The target was thioredoxin from Chlamydiia: MAESELIEQLDDGNFASFINEGVVLVDFFAEWCGPCRMLGPILKQVAEEMQGKARIAQVDIDKAQEVTAKEEIASVPTLVLYKNGEEINRIVGLKDADALSRLISSAL

The starting nanobody, numbered sequentially like the target rather than by an antibody scheme, was: QVQLQESGGGLVQAGGSLRLSCAASGRTFSDYDMGWFRQAPGKEREFVAAVDWDGSTIYNADSVKGRFTISRDNAKNTVSLQMNSLKPEDTAVYYCAAADRSEDGSHLTLYWGQGTQVTVSS

Predicted starting complex, target first:
Amino acid sequence: MAESELIEQLDDGNFASFINEGVVLVDFFAEWCGPCRMLGPILKQVAEEMQGKARIAQVDIDKAQEVTAKEEIASVPTLVLYKNGEEINRIVGLKDADALSRLISSAL
Amino acid sequence: QVQLQESGGGLVQAGGSLRLSCAASGRTFSDYDMGWFRQAPGKEREFVAAVDWDGSTIYNADSVKGRFTISRDNAKNTVSLQMNSLKPEDTAVYYCAAADRSEDGSHLTLYWGQGTQVTVSS
Repeated sequence: MAESELIEQLDDGNFASFINEGVVLVDFFAEWCGPCRMLGPILKQVAEEMQGKARIAQVDIDKAQEVTAKEEIASVPTLVLYKNGEEINRIVGLKDADALSRLISSAL
Repeated sequence: QVQLQESGGGLVQAGGSLRLSCAASGRTFSDYDMGWFRQAPGKEREFVAAVDWDGSTIYNADSVKGRFTISRDNAKNTVSLQMNSLKPEDTAVYYCAAADRSEDGSHLTLYWGQGTQVTVSS
């Protein structure tokens, strides 16, 4: 879990409105998931690099069960890239900062 | 992929015991870390206990530590949750879960059972 002012924590109530505009990368995670914890510092780095270009957010699959089911998340972590509310790509698993930056930049 | 079926839920008096069982079918059971979760009405789903694929490592939530014991039997493709000293706050639907750890360790793929109700009356 990343603790940063740049990384928004989403739930069933605010997910749809948050992803509706711009480029948003969403990390679907669980607190009990080891690889998910390793992703936290990486997401903080990427959020700082992408400030003003794209937004980074997280969804806890145990709290936001409706969003998790609707987005068909079966693995954690799963990172889904949205542009103006539409999913344009997703990747499953722990990735480094360069990989995530390249993914986001492809949508800019 | 694995299919999971829970059993053993029911109504029990506070201070009593129940044993939940989860049968796995369809794939090699020893590939999965296994766990139990629970969800009470109006609450978030909560981790209860987990055991890794070979049984060597066990995890328990603080709220059930000392009272609940997870165990697995890879020969019978089952995971069990022994619940002792039950309290009304343990009332919930209990879900069996299997986690398939990717070979490179980068993620977990999750499979869920349908749940079994446990009700603890005072």

Nothing was measured in the lab: every structure and outcome here was predicted by computer.

The first mutant changed the nanobody's threonine 57 to isoleucine, glycine 105 to proline and leucine 110 to isoleucine. It scored far below the starting design, with no reliable placement on the target. Thr57, in CDR2, had made no lasting contact. In CDR3, Gly105 had grazed target Pro35, and Leu110 had rested against target Trp32 while forming a backbone hydrogen bond with target Ala74. Proline may have strained the loop, but no change could be blamed individually.

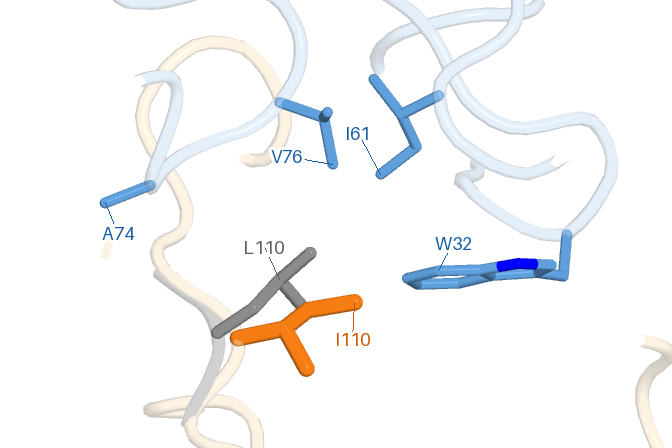
Leucine 110 to isoleucine, laid onto the earlier pose near target Trp32 and Ala74, with the old side chain gray, the new one orange and target residues blue. Each close-up shows one of several predicted models, with close polar atoms joined by dashes; the text goes by what most predictions agree on, which may be fewer bonds.

Mutant 2 changed glycine 105 to leucine, leucine 108 to alanine and threonine 109 to aspartate. Predicted binding was much weaker, again without a dependable pose. Leu108 had lain against target Trp32 and Cys33, and Thr109 had hydrogen-bonded to target Ser75. Shrinking a hydrophobic contact and putting a charge beside it were both plausible costs.

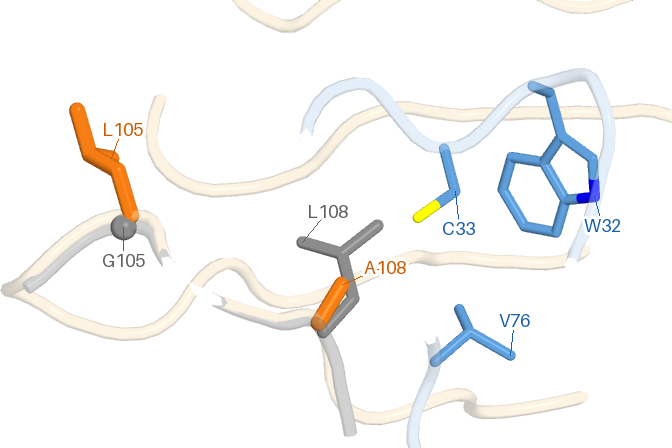
Leucine 108 to alanine and glycine 105 to leucine, with target Trp32, Cys33 and Val76.

Mutant 3, alanine 99 to phenylalanine with leucine 108 to isoleucine, scored above the starting design and became the current lead. Ala99 had made no stable contact, whereas the phenylalanine ring reached target Trp32. Ile108 lost the contact with target Cys33 but kept Trp32 and a backbone hydrogen bond with target Val76. The nanobody's framework residue Arg45 also gained a hydrogen bond to the backbone of target Ile61. Fuller coverage of the tryptophan's broad, nonpolar ring may have helped.

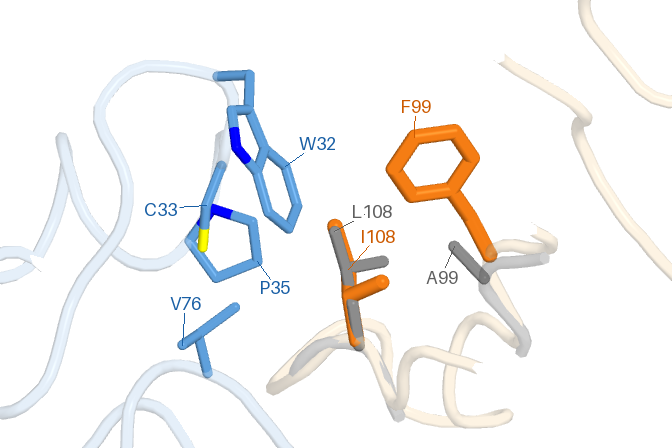
Leucine 108 to isoleucine and alanine 99 to phenylalanine, with target Trp32, Cys33 and Val76.

Mutant 4 changed phenylalanine 99 to isoleucine and was predicted to bind more weakly than the current lead. The shorter side chain no longer reached target Trp32. In the framework, Arg45 lost its contacts with target Ile61 and Gln65, and Glu44 sat near the like charge of target Asp60. The ring appeared useful in this background, so it stayed.

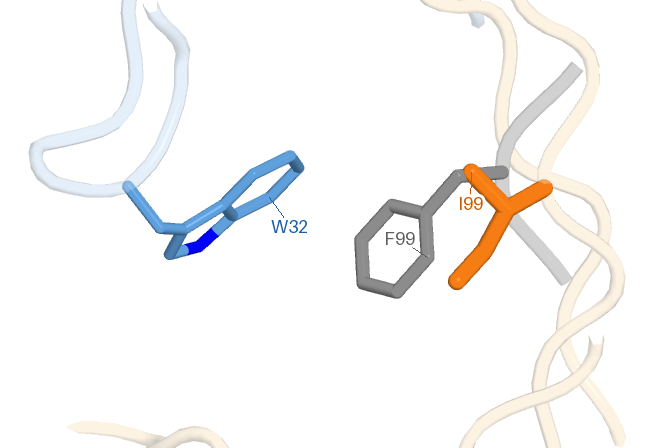
Phenylalanine 99 to isoleucine, with target Trp32.

Mutant 5 combined serine 106 to phenylalanine, histidine 107 to asparagine and leucine 110 to serine. It fell far below the current lead and could not be placed with confidence. Ser106 had fitted against target Gly93 and Leu94, with a backbone hydrogen bond to the latter, and His107 had covered target Val92 and Gly93. The changes plausibly crowded one position while stripping useful surface from two others.

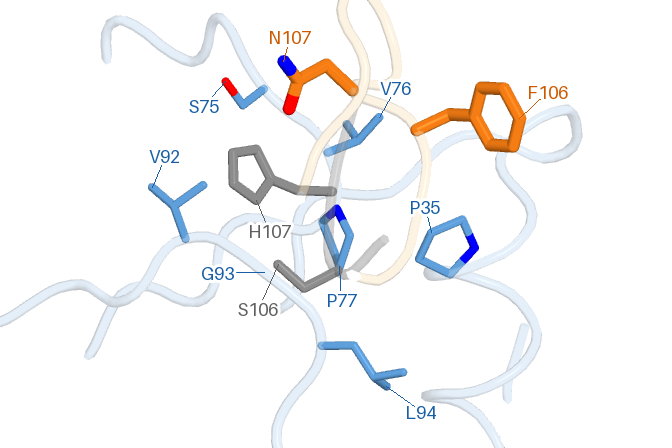
Serine 106 to phenylalanine and histidine 107 to asparagine, laid onto the earlier pose near target Val92, Gly93 and Leu94.

In mutant 6, phenylalanine 99 to tryptophan came with glycine 105 to asparagine and leucine 110 to alanine. Much weaker binding was predicted, and the pose was uncertain. Phe99 and Leu110 had both touched target Trp32, so enlarging one and shrinking the other may have spoiled that fit. Losing the flexible glycine could also have mattered.

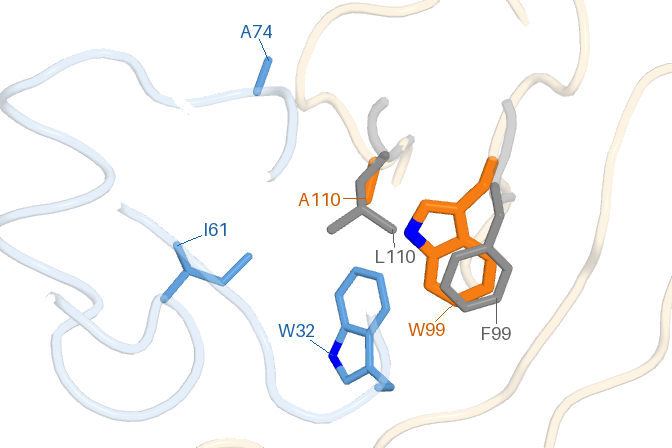
Phenylalanine 99 to tryptophan and leucine 110 to alanine, laid onto the earlier pose near target Trp32 and Ala74.

Mutant 7 changed histidine 107 to tyrosine. It was predicted to bind more tightly and became the current lead. Both rings lay against target Val92 and Gly93, so the gain probably came from a better fit to the same patch. Glycine leaves the backbone exposed, and beside a valine it offers a surface well suited to a larger, less polar ring.

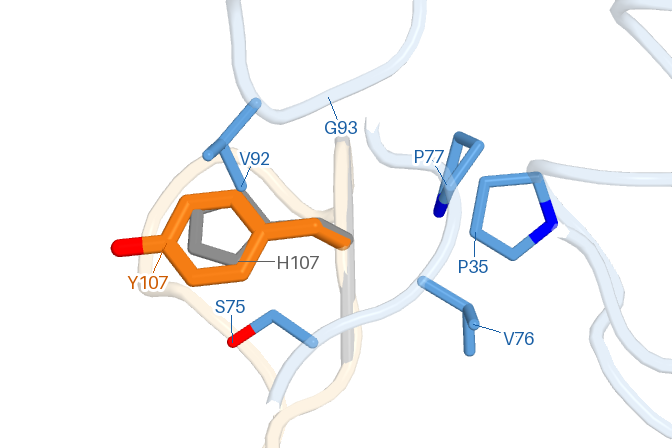
Histidine 107 to tyrosine, with target Ser75, Val92 and Gly93.

Mutant 8 changed phenylalanine 99 to isoleucine, glutamate 103 to arginine and leucine 110 to isoleucine. It scored above the current lead, and all three changes were carried forward. Ile99 only brushed target Trp32, and position 103 had no persistent target contact before or after. Ile110 kept leucine's contacts with target Trp32 and Ala74, while nearby Ile108 gained packing against target Val76. Arginine might have suited the target's overall negative charge, but no change was isolated. Ile99 alone had scored lower in mutant 4, which showed that a costly change can still appear in a favorable combination.

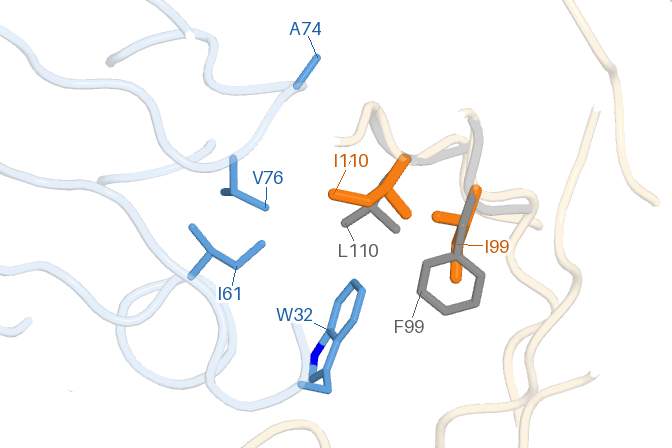
Leucine 110 to isoleucine and phenylalanine 99 to isoleucine, with target Trp32, Ala74 and Val76.

Mutant 9, threonine 109 to glutamine, scored below the current lead. Glutamine kept the hydrogen bond to target Ser75, and it also leaned against target Ala74 and bonded to its backbone. These added contacts did not explain the decline, although holding a long, flexible side chain in place can carry a cost.

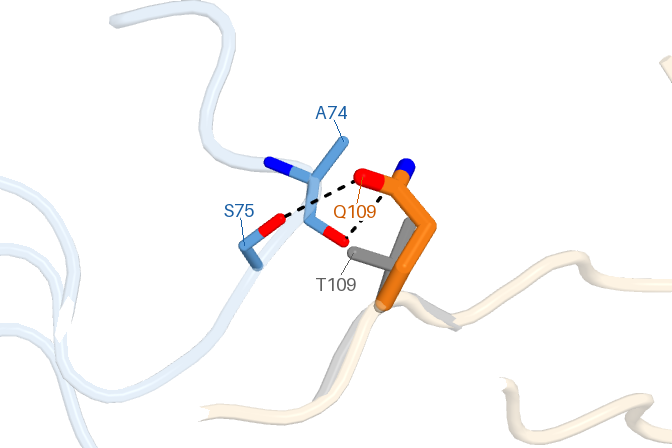
Threonine 109 to glutamine, with target Ala74 and Ser75.

Mutant 10 paired serine 106 to tyrosine with isoleucine 108 to serine. It was predicted to bind far more weakly, with no trustworthy pose. In the current lead, Ile108 nestled among target Trp32, Cys33 and Val76, a space that small, polar serine would fill poorly. Tyrosine may also have been too bulky beside target Gly93 and Leu94.

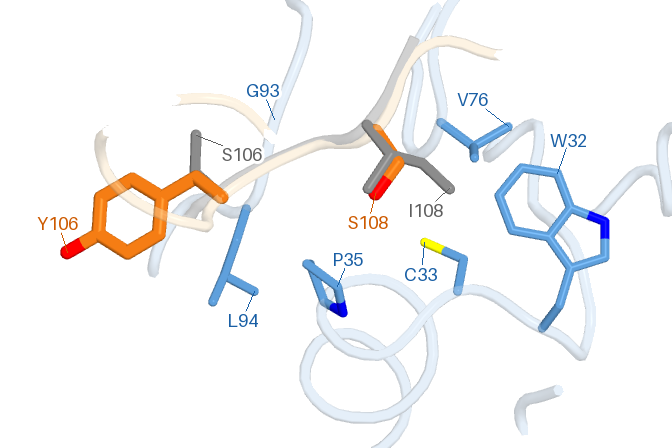
Isoleucine 108 to serine and serine 106 to tyrosine, with target Trp32, Cys33, Val76, Gly93 and Leu94.

Mutant 11 changed tyrosine 107 to tryptophan, and predicted binding weakened. Tyrosine had by now been touching target Ser75 as well as Val92 and Gly93, whereas tryptophan kept only the last two. Neighboring Ser106 lost contact with target Gly93, and the nanobody's Glu44 again approached target Asp60. The double ring seemed too large to leave the loop undisturbed.

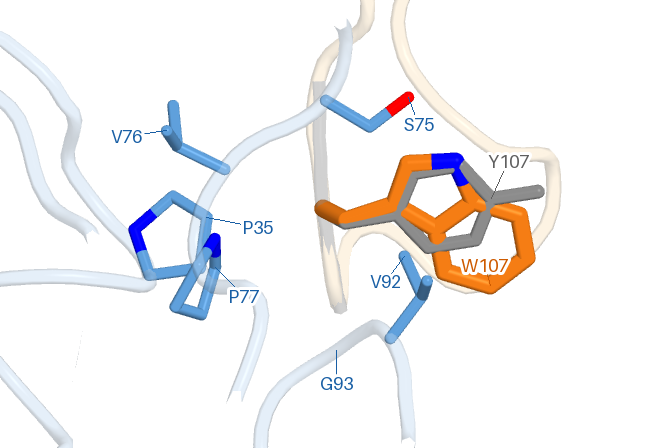
Tyrosine 107 to tryptophan, with target Ser75, Val92 and Gly93.

Mutant 12 changed isoleucine 99 to glutamate, serine 106 to arginine and tyrosine 107 to asparagine. It scored far below the current lead and had no convincing placement. It put charges where the old residues had met target Trp32 and Leu94, and removed the ring over target Val92 and Gly93. Any of these could have hurt on such a nonpolar surface.

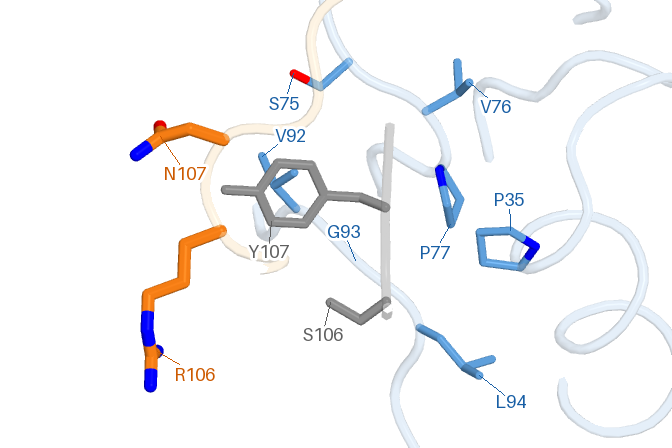
Serine 106 to arginine and tyrosine 107 to asparagine, laid onto the earlier pose near target Val92, Gly93 and Leu94.

For mutant 13, isoleucine 99 to alanine with tyrosine 107 to aspartate, the prediction was much weaker binding and an unresolved pose. Ile99 had only skimmed target Trp32, and the starting design had tolerated alanine there. Aspartate was therefore the likelier cause, since it replaced the ring over target Val92 and Gly93 with a short, charged group.

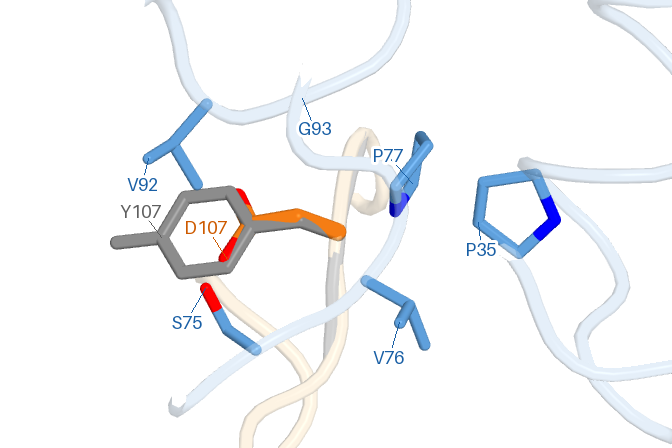
Tyrosine 107 to aspartate, with target Ser75, Val92 and Gly93.

Mutant 14 changed isoleucine 108 to glutamine and scored far below the current lead. The backbone hydrogen bond with target Val76 survived, but the side chain gave up target Trp32, Cys33 and Val76 and touched target Pro35 instead. The nanobody's Arg45 also lost hydrogen bonds to target Ile61 and Asp62. This single change suggested that hydrophobic packing at position 108 helped seat the whole interface.

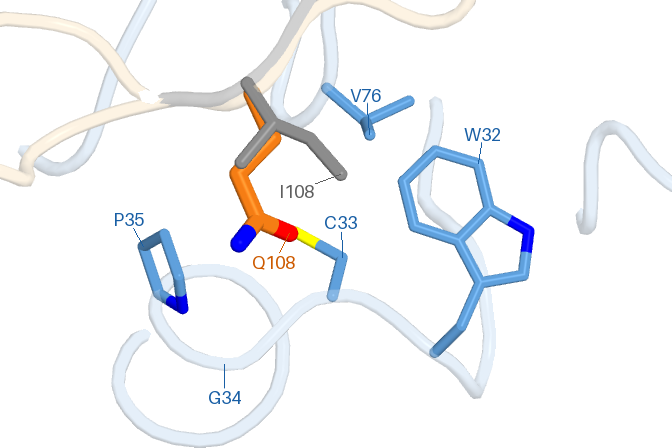
Isoleucine 108 to glutamine, with target Trp32, Cys33, Pro35 and Val76.

Mutant 15, serine 106 to alanine, was predicted to bind more weakly. Alanine kept the contact with target Gly93 and the backbone hydrogen bond with target Leu94, but no longer packed against that leucine. Serine's hydroxyl apparently contributed to the fit.

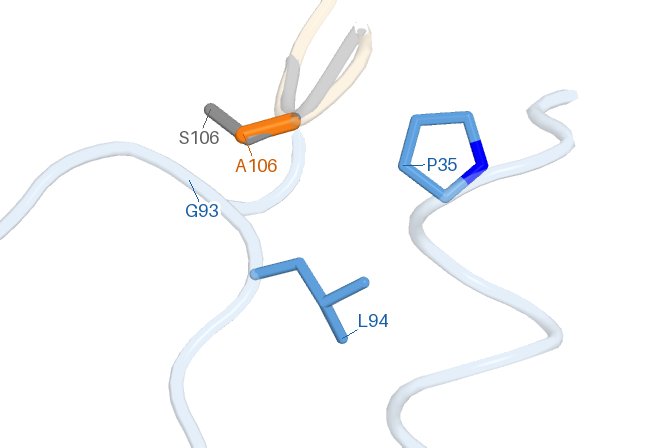
Serine 106 to alanine, with target Gly93 and Leu94.

Mutant 16 changed serine 106 to valine and scored below the current lead. Valine preserved all of serine's contacts with target Gly93 and Leu94, so lost contacts could not account for the result. Together with the alanine mutant, it suggested a preference for a small, polar side chain.

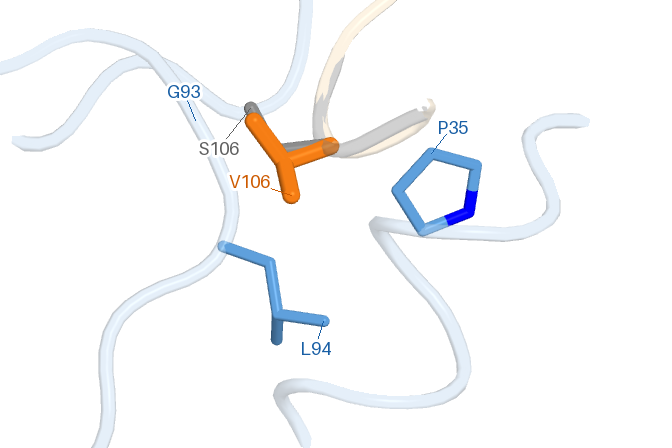
Serine 106 to valine, with target Gly93 and Leu94.

Mutant 17 combined tyrosine 107 to phenylalanine with isoleucine 108 to leucine. It scored about level with the current lead, which was retained. Phenylalanine met the same target residues as tyrosine, Ser75, Val92 and Gly93. Leucine no longer packed against target Val76 but kept the backbone bond to it and the contacts with target Trp32 and Cys33. Unless the two effects cancelled, tyrosine's hydroxyl and the branching at position 108 mattered little.

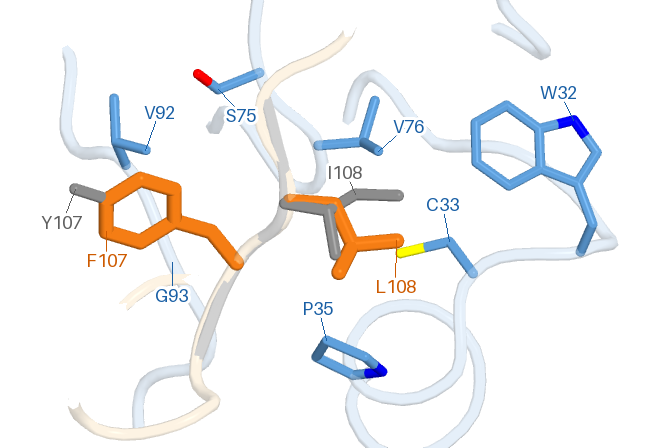
Tyrosine 107 to phenylalanine and isoleucine 108 to leucine, with target Trp32, Cys33, Val92 and Gly93.

Mutant 18 changed arginine 101 to methionine, arginine 103 to glutamate and isoleucine 110 to leucine. Predicted binding was far weaker. The contacts offered no explanation: positions 101 and 103 made no lasting ones either way, and Leu110 kept target Trp32 and Ala74. A more negative CDR3 facing an acidic target, or an altered loop shape, could have been responsible.

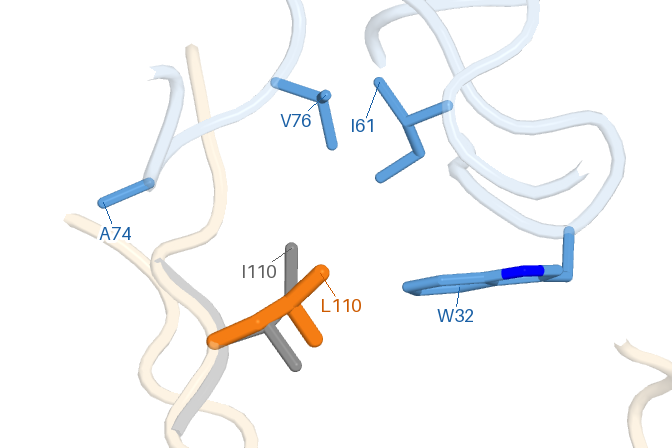
Isoleucine 110 to leucine, with target Trp32 and Ala74.

Mutant 19, threonine 109 to valine, scored far below the current lead. Valine has nearly the same shape but no hydroxyl, so it lost the hydrogen bond to target Ser75 and only grazed that residue and target Ala74. The nanobody's Arg45 also lost contacts with target Ile61, Asp62 and Gln65. The hydroxyl probably helped hold the loop in position.

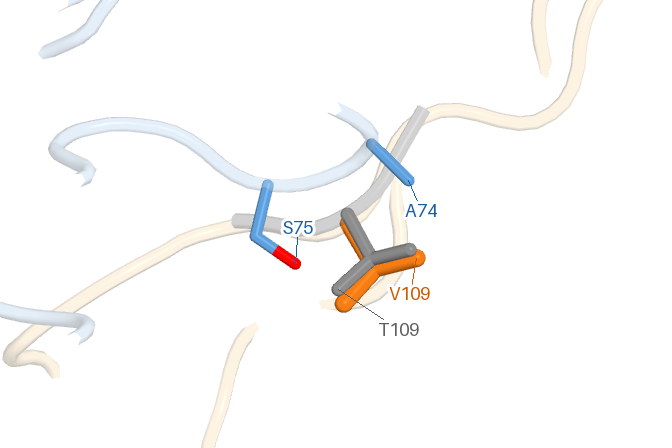
Threonine 109 to valine, with target Ala74 and Ser75.

The best design was mutant 8, which carried Ile99, Arg103, Tyr107, Ile108 and Ile110 and scored far above the start, with a confidently predicted interface: QVQLQESGGGLVQAGGSLRLSCAASGRTFSDYDMGWFRQAPGKEREFVAAVDWDGSTIYNADSVKGRFTISRDNAKNTVSLQMNSLKPEDTAVYYCAAIDRSRDGSYITIYWGQGTQVTVSS

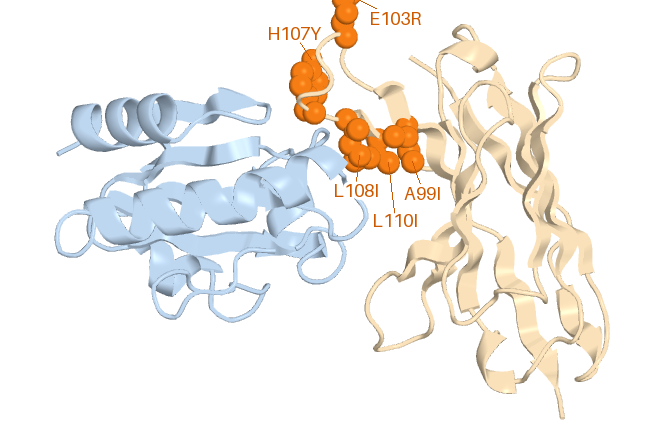
The final complex, with the target pale blue, the nanobody pale orange and the side chains that differ from the start as orange spheres.

The predictions favored a binder whose CDR3 positions 106, 108 and 110 formed backbone hydrogen bonds with target Leu94, Val76 and Ala74, respectively. Along that stretch, they favored serine at 106, a single six-membered aromatic ring at 107 over target Val92 and Gly93, and threonine at 109 to bond with target Ser75. Isoleucine or leucine at 108 and 110 covered target Trp32, helped by framework Phe37. Other framework residues formed a polar second patch, with Arg45 making a salt bridge to target Asp62, Gln39 bonding to target Gln65 and Glu44 resting against target Lys63.

The predictions argued against a polar side chain at 108, tryptophan at 107, alanine or valine at 106, and either lengthening the side chain or removing its hydroxyl at 109. More tentatively, since these changes came only in combinations, they disfavored replacing Gly105, adding bulk at 106, using small side chains at 107, 108 or 110, and making CDR3 more negative.